The target was GTP cyclohydrolase from Helicobacter, possibly a single domain of it: MNKLFLIKITYIKPIEIVEKIRPMHRDYLKEGYKNKLLLLSGPHKEYNNKLGGIIIGKFKDMAQADNFAKNDPFYLNQTATYEIIEFEAVLFDNTLEKLFCNE

The starting binder was an antibody Fv: VH: EVQLQQSGAELVRPGASVKLSCKASGYTSTNFIMHWVKQTPVHGLEWIGAILISNGSTVYNQKFKGKATLTADISSTTAYMELRSLTSEDSAVYFCISEDLDDPPVYWGQGTTLTVSS VL: DIVMTQSPSSLAVSAGEKVTLSCKSSQSLYDRYLGQNLLAWYQQKPGLSPTLLIYWYDKRLSGVPDRFTGSGSGTDFTLTITSVQAEDLAVYYCKQEFDTQTFGGGTKLEIK

Predicted structure:
């Protein structure tokens, strides 16, 4: 049974460098969607003077989530740091039930 | 000074594969992206894809997925593009282009002419 | 895929004239983090490799003459050459870098 994970990406290099690597990061994420691991992702608004992104995915366990994060081009090029938090979907809109509760 | 030296012209038959090379010199690090571009009279310039030399991360134009495979040898700072199942549509001039992660300038190789002829 | 459309496909002008080359994208190229449009202009002289003129829609690369100016926003971009010189004979390409990369079809500039 797959579990829900929030992966918070925080950029640690200048945005100019981030933007040059972003196409490879986006292509990597597309494979994550194709493999049914990712539910949604996107850059977040500035928070505590930091830029980054959020990924929500379904992984077997923390080890799988960690391996996914560590193969991201941003990680491989020391462009960002990652926080990975397992969470449980306790309350949600009924239209999301299939995404969170199946399998 | 950064320079890109591409491999020489290729004449190949349909159905074969070819591997083109692009050697970078003058960089002080491997912190750069190598792009590949196809040029024909009919289609002009078409971006094929890119590879981050330091770790081999790639991104491809959807049109060229399955046709092109990008690899790199970090120790020699050389990028490679393999084109498979060649047809006359693959006849073109192919350029490599280096993009430093820290600077705006890009550098173009001299181009490699590929001719696919029966 | 983002489609890039350049116009005109070719033009001929006299030296000293002002020319304006158009590049339109099928969707916005504006990056909200950079505050910039991810659009570049390249010049390819006959028999040579292309060279970068303009990046981030209006940033002239060091060494590019002042007569080359990029402008525009969102989906509509322009390369202006304020006083065309004989060495400006080339094909000019725009390229988007917002989602992967896509070149326009090019504009051939001839000097009468």
């Amino acid at each position: 049974m797959n579990k829900l994970f929030l992966i918070k990406i925080t950029y640690i290099k200048p945005i100019e460098i981030v933007e040059k690597i972003r196409p490879m990061h986006r292509d990597y994420l597309k494979e994550g969607y194709k493999n049914k691991l990712l539910l949604l992702s996107g850059p977040h608004k500035e928070y505590n003077n930091k830029l980054g992104g959020i990924i929500i995915g379904k992984f077997k366990d923390m080890a799988q989530a960690d391996n996914f994060a560590k193969n991201d081009p941003f990680y491989l090029n020391q462009t960002a740091t990652y926080e990975i938090i397992e969470f449980e979907a306790v309350l949600f809109d009924n239209t999301l039930e299939k995404l969170f509760c199946n399998e | 000074e950064v320079q890109l030296q591409q491999s020489g012209a290729e004449l190949v038959r349909p159905g074969a594969s070819v591997k083109l090379s692009c050697k970078a010199s003058g960089y002080t690090s491997t912190n750069f992206i190598m792009h590949w571009v196809k040029q024909t009279p009919v289609h002009g310039l078409e971006w094929i894809g890119a590879i981050l030399i330091s770790n081999g991360s790639t991104v491809y134009n959807q049109k060229f997925k399955g046709k092109a495979t990008l690899t790199a040898d970090i120790s020699s700072t050389t990028a490679y593009m393999e084109l498979r199942s060649l047809t006359s549509e693959d006849s073109a001039v192919y350029f490599c282009i280096s993009e430093d992660l820290d600077d705006p300038p890009v550098y173009w190789g001299q181009g490699t002419t590929l001719t696919v002829s029966s | 895929d983002i489609v890039m459309t350049q116009s005109p496909s070719s033009l001929a002008v006299s030296a000293g004239e002002k020319v304006t080359l158009s590049c339109k994208s099928s969707q916005s190229l504006y990056d909200r983090y950079l505050g910039q449009n991810l659009l570049a202009w390249y010049q390819q002289k006959p028999g040579l490799s292309p060279t970068l003129l303009i990046y981030w829609y209006d940033k002239r690369l060091s060494g590019v003459p002042d007569r080359f100016t990029g402008s525009g926003s969102g989906t509509d971009f322009t390369l202006t050459i304020t006083s065309v010189q004989a060495e400006d004979l080339a094909v000019y390409y725009c390229k988007q870098e917002f989602d992967t990369q896509t070149f326009g079809g090019g504009t051939k500039l001839e000097i009468k």

The site was largely helical, mixing hydrophobic residues (I15, I17, I21, M24, L76) with charged ones (E16, E19, K20, D27), and it included P43 on a strand. H: and L: mark the antibody's heavy and light chains, each numbered sequentially, and residues without a prefix belong to the target. All structures and outcomes were computed, and none was confirmed by experiment. Each candidate was made from, and compared with, the best design so far, called the template.

The first candidate was H:L101Y in CDR-H3, where leucine lay against K20 and I21 and made a backbone hydrogen bond to K20. Predicted affinity fell sharply. The complex could not be modelled reliably, perhaps because the ring was too large for this spot.

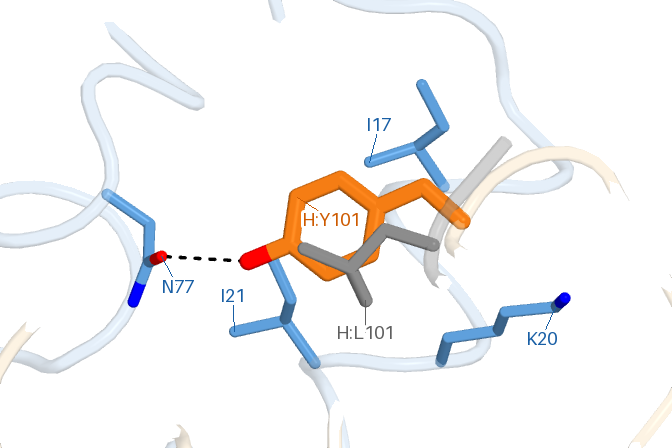
H:L101Y near target I17, K20 and I21, with the old side chain gray, the new one orange and target residues blue. Throughout, dashed lines are the polar contacts of just the one model drawn; the text counts only contacts that most of the models share.

H:S57F/H:L101Y/L:R32I/L:Y33L repeated that substitution in company. H:S57 touched P73, L:R32 sat near the like-charged K45, and L:Y33 contacted I15, P43 and L51. The computed outcome was strongly negative for binding, with no dependable placement. Since H:L101Y did as much alone, the others could not be judged.

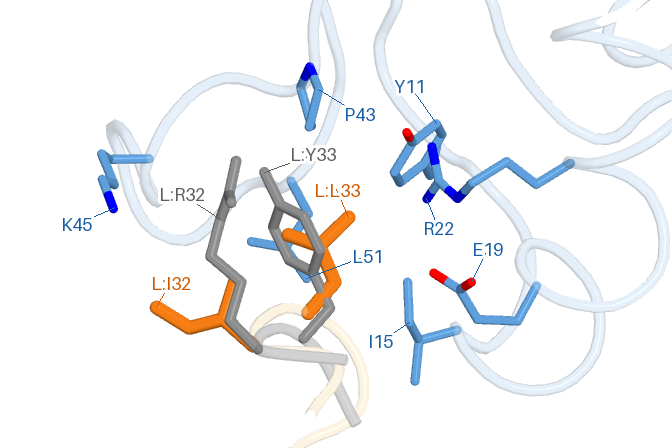
L:Y33L and L:R32I near target I15, P43, K45 and L51.

H:L101I swapped the leucine beside K20 and I21 for its isomer. The modelled interaction was preserved. Isoleucine kept the backbone bond and leaned on I17 instead. H:S57 reached M24, while H:S54 lost its hydrogen bond to N77 and L:Y33 left L51. The position seemed to tolerate aliphatic side chains of this size, and the template kept leucine.

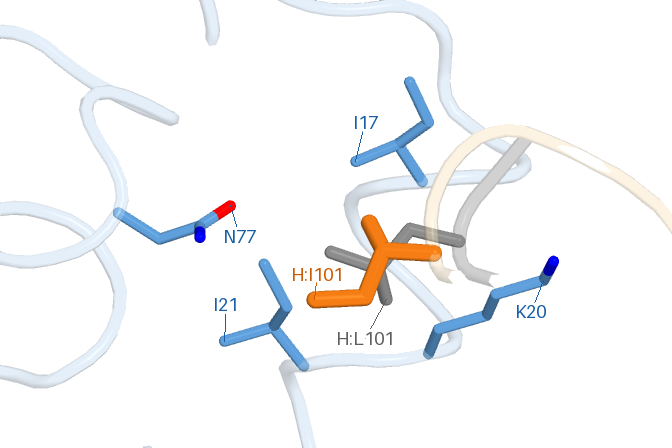
H:L101I near target I17, K20 and I21.

In H:N55Y/H:S57D/H:D102G/L:D99E, the old H:N55 touched L76 and H:S57 touched P73. H:D102 grazed I17 and K20, and L:D99 grazed R26 and K30. Predicted affinity dropped steeply. No trustworthy complex emerged, and no single substitution could be blamed.

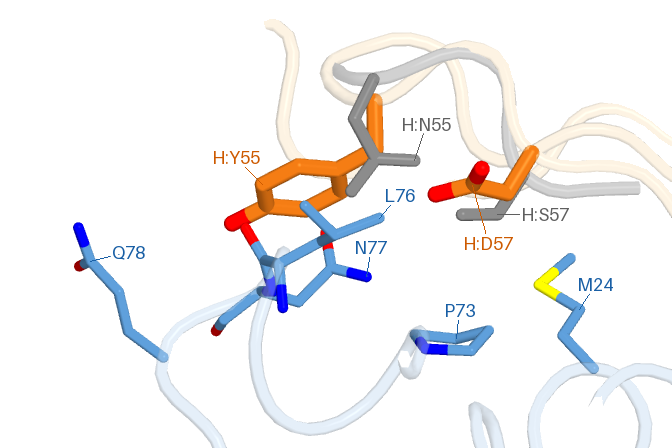
H:N55Y and H:S57D laid onto the template's pose, near target M24, P73, L76 and N77.

H:S54Y/H:T58D/H:V59Y/L:F98P replaced the serine bonded to N77, a threonine skirting M24 and D27, the valine against P23, M24 and D27, and a phenylalanine whose backbone bonded to R26. Computed binding was far poorer, and the placement was uncertain. The added rings may have crowded CDR-H2, though neither was tested alone.

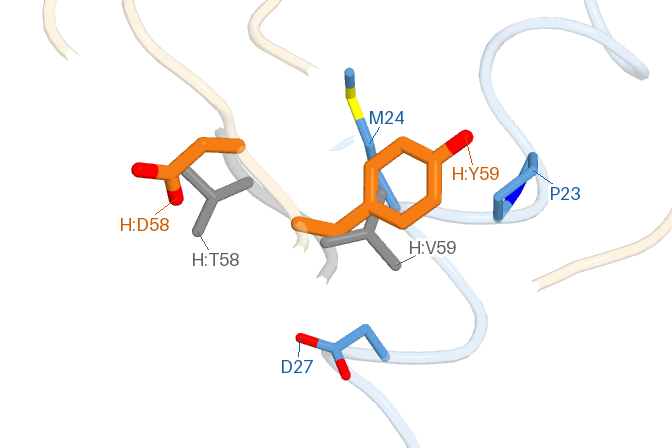
H:V59Y and H:T58D near target P23, M24 and D27.

H:L52K changed a CDR-H2 leucine resting against M24 and N77. The modelled interaction was greatly weakened, with no reliable pose. Burying a charge in a largely nonpolar contact was the likely cost.

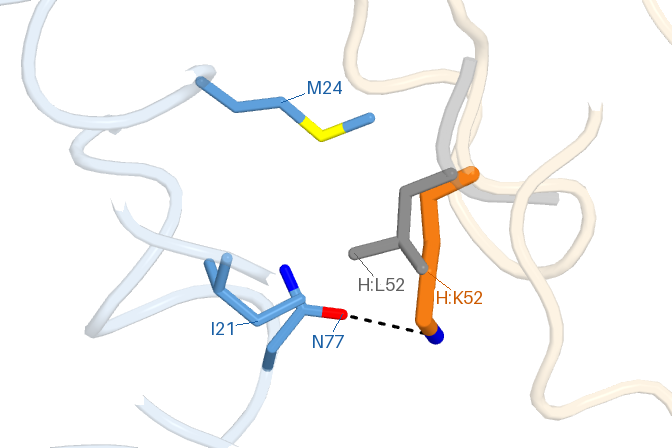
H:L52K near target I21, M24 and N77.

H:D100P altered a CDR-H3 residue that bonded to K20 through its backbone. Predicted affinity rose, and this became the template. The bond survived, as proline's carbonyl can still accept one, and neighbouring H:L101 gained contact with I17. Proline restricts the backbone and may have held the loop in a suitable shape.

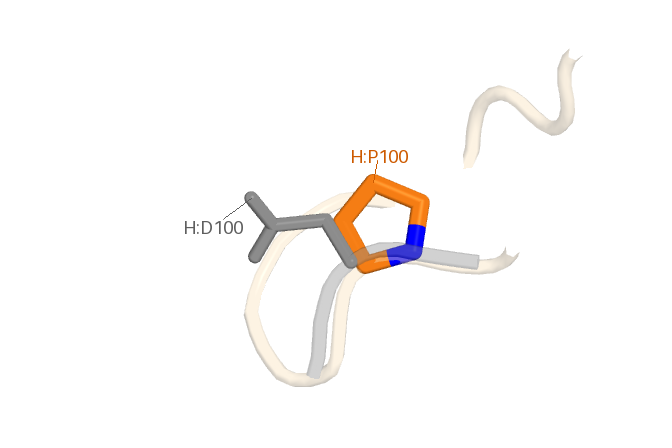
H:D100P, with no target residue close enough to be drawn.

H:D102E lengthened an acidic side chain that only brushed I17 and K20. The computed outcome was flat for binding. Glutamate remained just as peripheral and was not adopted.

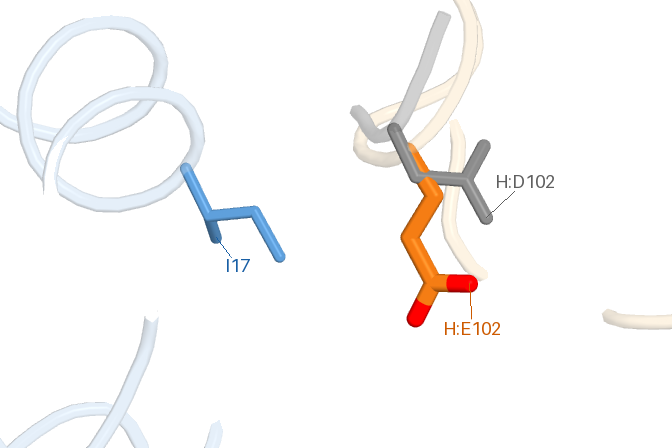
H:D102E near target I17.

L:Y33F removed the hydroxyl from the CDR-L1 ring lying against I15, P43 and L51. The modelled interaction held steady, so tyrosine stayed. Phenylalanine kept I15 and P43 and traded L51 for E19, suggesting that the hydroxyl contributed little.

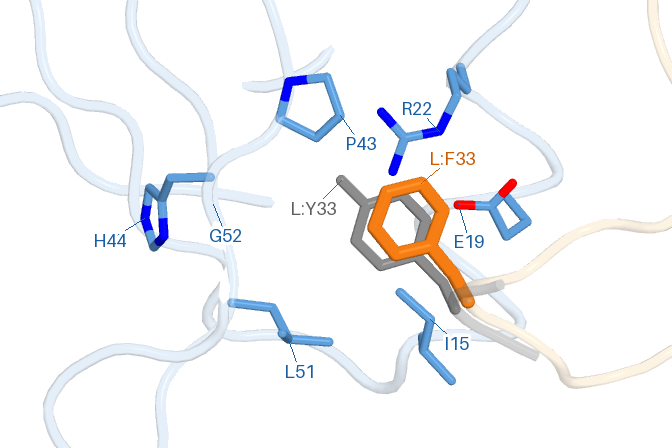
L:Y33F near target I15, E19, P43 and L51.

H:N55V replaced the CDR-H2 asparagine touching L76. Predicted affinity went up, and the substitution joined the template. Valine touched the same residue, but a small nonpolar side chain probably suited leucine better than an amide, which is costly to strip of water.

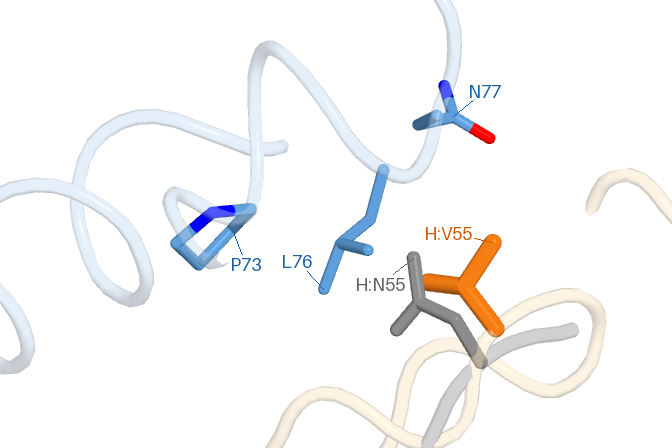
H:N55V near target P73, L76 and N77.

H:D102E was tried on this template, where the aspartate grazed only K20. Computed binding was about the same. Glutamate brushed I17 as well but formed nothing substantial, and it was set aside.

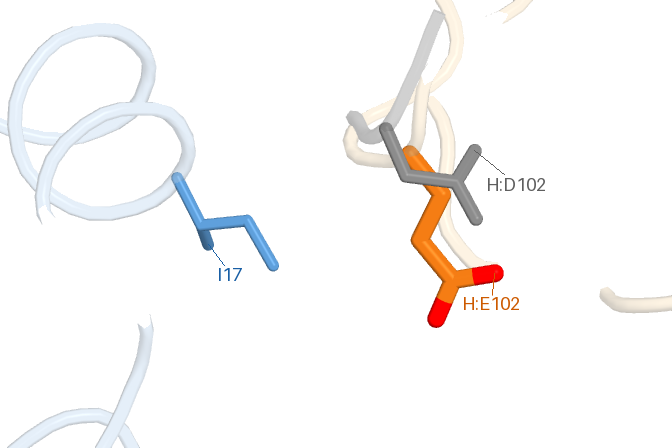
H:D102E near target I17.

L:Y33F also returned, with tyrosine now contacting I15 and P43. The modelled interaction was maintained. Phenylalanine added E19 without evident benefit, leaving the template unchanged.

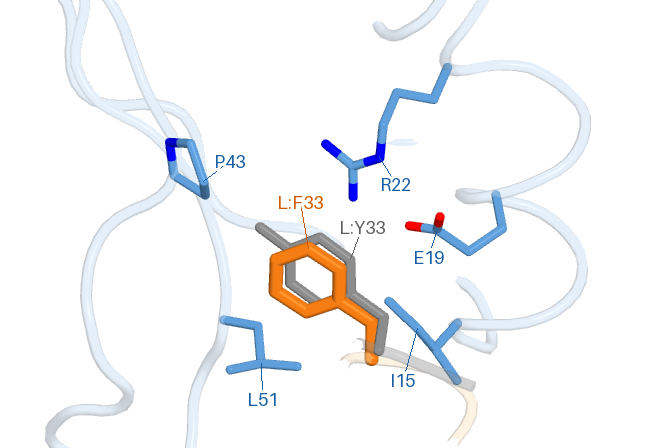
L:Y33F near target I15, E19 and P43.

In H:L52D/H:S57K/H:E99L/H:D102L, the old H:L52 met I21, M24 and N77, and H:S57 met M24 and P73. H:E99 formed a salt bridge with K20, which H:D102 only skirted. Predicted affinity plunged, and no credible complex was found. Charges on the hydrophobic patch and removal of the salt bridge were plausible causes that could not be separated.

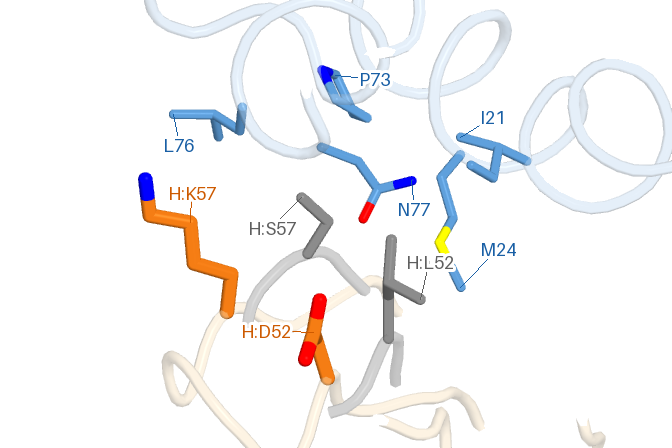
H:S57K and H:L52D laid onto the template's pose, near target I21, M24, P73 and N77.

H:L52N/H:S54H/H:V59W/L:Y33R changed the same leucine, the serine bonded to N77, the valine against P23, M24 and D27, and the tyrosine against I15 and P43. The computed outcome was heavily unfavorable, without a reliable placement. Polar groups replacing hydrophobic contacts, added bulk, or both could have been responsible.

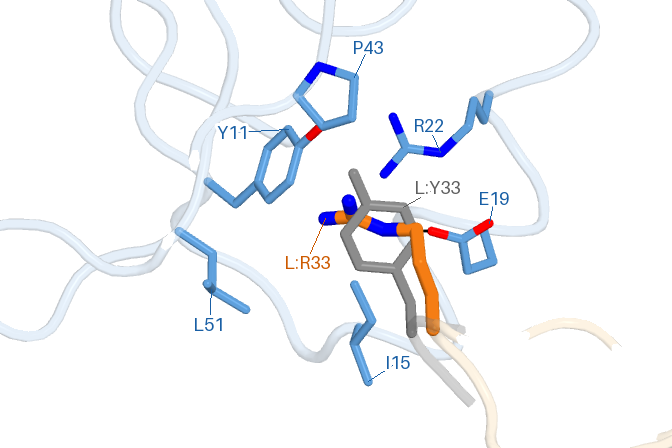
L:Y33R near target I15, E19 and P43.

L:D31N altered a CDR-L1 aspartate close to the like-charged E19. The modelled interaction was strengthened, giving a new template. Asparagine formed a hydrogen bond with E19. An amide has nearly the shape of a carboxylate but is neutral and can donate hydrogen bonds, so it likely turned repulsion into attraction.

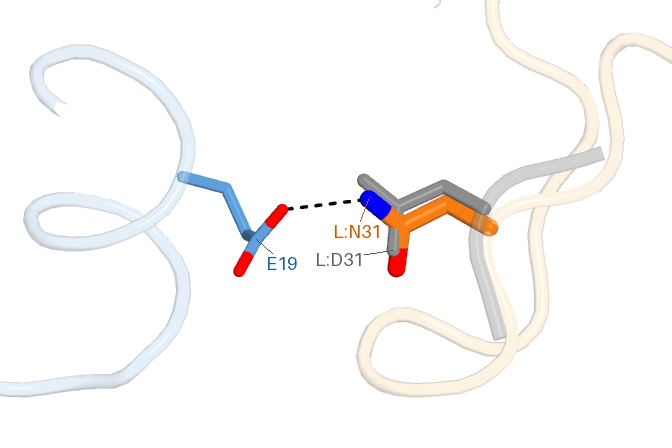
L:D31N near target E19.

H:V55E/H:P100D/L:Y33L/L:F98L replaced the valine against L76, the proline bonded to K20, the tyrosine against I15, P43 and L51, and a phenylalanine now just brushing R26. Predicted affinity went down. H:E55 kept L76 and gained a hydrogen bond to N77, H:D100 kept the backbone bond, and L:L98 stayed marginal. However, L:L33 lost P43, H:E99 lost its salt bridge, and H:L101 lost I17. Undoing two earlier gains probably contributed, and the new hydrogen bond did not make up the difference.

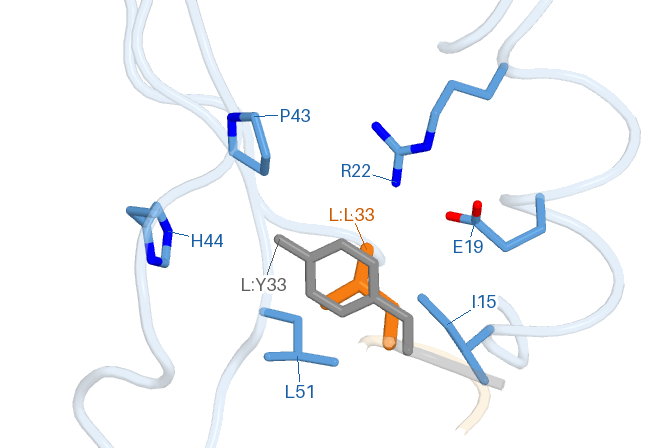
L:Y33L near target I15, P43 and L51.

L:Y33F was tested again, starting from tyrosine against I15, P43 and L51. Computed binding was level with the template, which was retained. The ring once more exchanged L51 for E19, consistent with a dispensable hydroxyl.

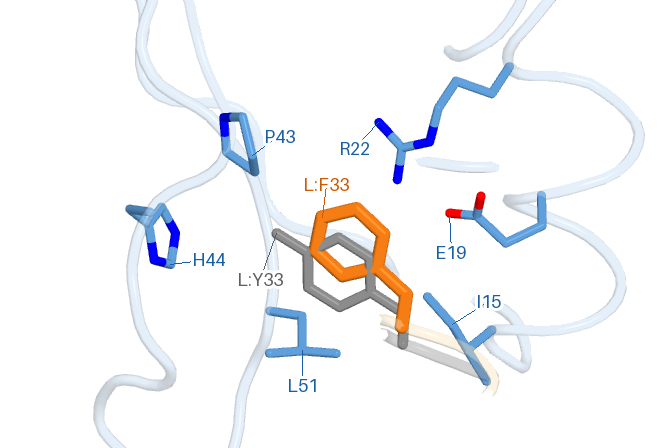
L:Y33F near target I15, E19, P43 and L51.

H:F32Y/H:D102E/H:P105A/L:F98H involved little of the interface. H:F32 and H:P105 had no lasting target contact, H:D102 grazed I17 and K20, and L:F98 grazed R26. The modelled interaction grew stronger, and all were carried forward. H:E102 stayed peripheral, the other new residues made no consistent contact, and H:L52 lost M24. The contacts did not explain the gain, and no one substitution could be credited, though H:D102E alone had been neutral on earlier templates.

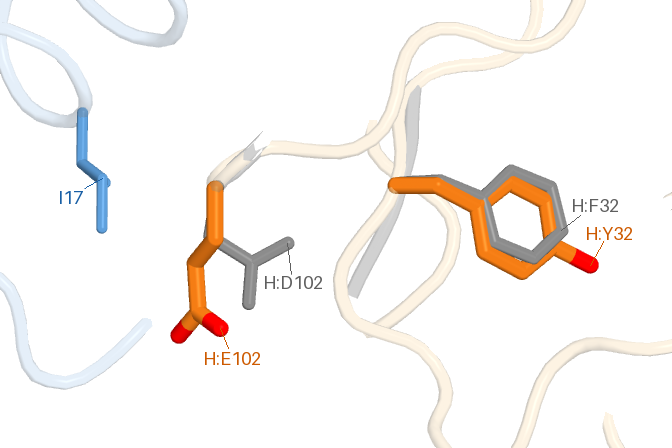
H:D102E and H:F32Y, with target I17.

That candidate was the best overall, with a confidently modelled interface and far better predicted binding than the start. It carried H:F32Y/H:N55V/H:D100P/H:D102E/H:P105A/L:D31N/L:F98H: VH: EVQLQQSGAELVRPGASVKLSCKASGYTSTNYIMHWVKQTPVHGLEWIGAILISVGSTVYNQKFKGKATLTADISSTTAYMELRSLTSEDSAVYFCISEPLEDPAVYWGQGTTLTVSS VL: DIVMTQSPSSLAVSAGEKVTLSCKSSQSLYNRYLGQNLLAWYQQKPGLSPTLLIYWYDKRLSGVPDRFTGSGSGTDFTLTITSVQAEDLAVYYCKQEHDTQTFGGGTKLEIK

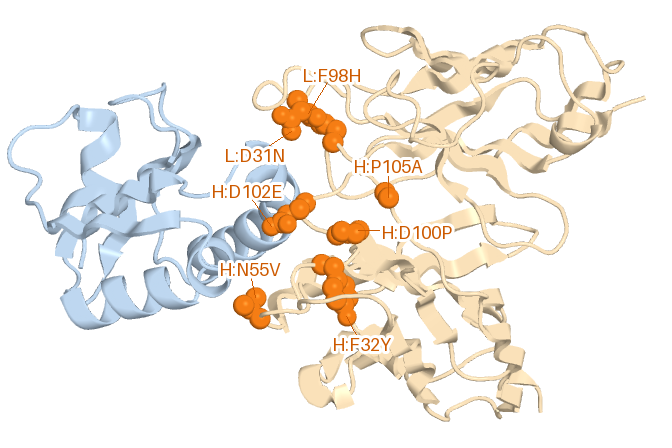
The final complex, with the target pale blue, the binder pale orange and side chains that differ from the start as orange spheres.

The predictions favored a binder that surrounded K20, with backbone hydrogen bonds from H:P100 and H:D103, a salt bridge from H:E99, and a leucine-sized aliphatic residue at H:101. They favored nonpolar cover for I21, M24 and L76, supplied by H:I33, H:L52, H:V55 and H:V59, while H:S54 bonded to N77 and H:K65 paired with D27. On the light chain, they preferred a neutral hydrogen bond donor at L:31 facing E19 and accepted tyrosine or phenylalanine at L:33 against I15 and P43, with L:L34 and L:W56 covering E16. They argued against tyrosine at H:101, lysine at H:52 and an acid beside E19. Other bulky or charged residues in CDR-H2 also looked unfavorable, although those were tested only in combination.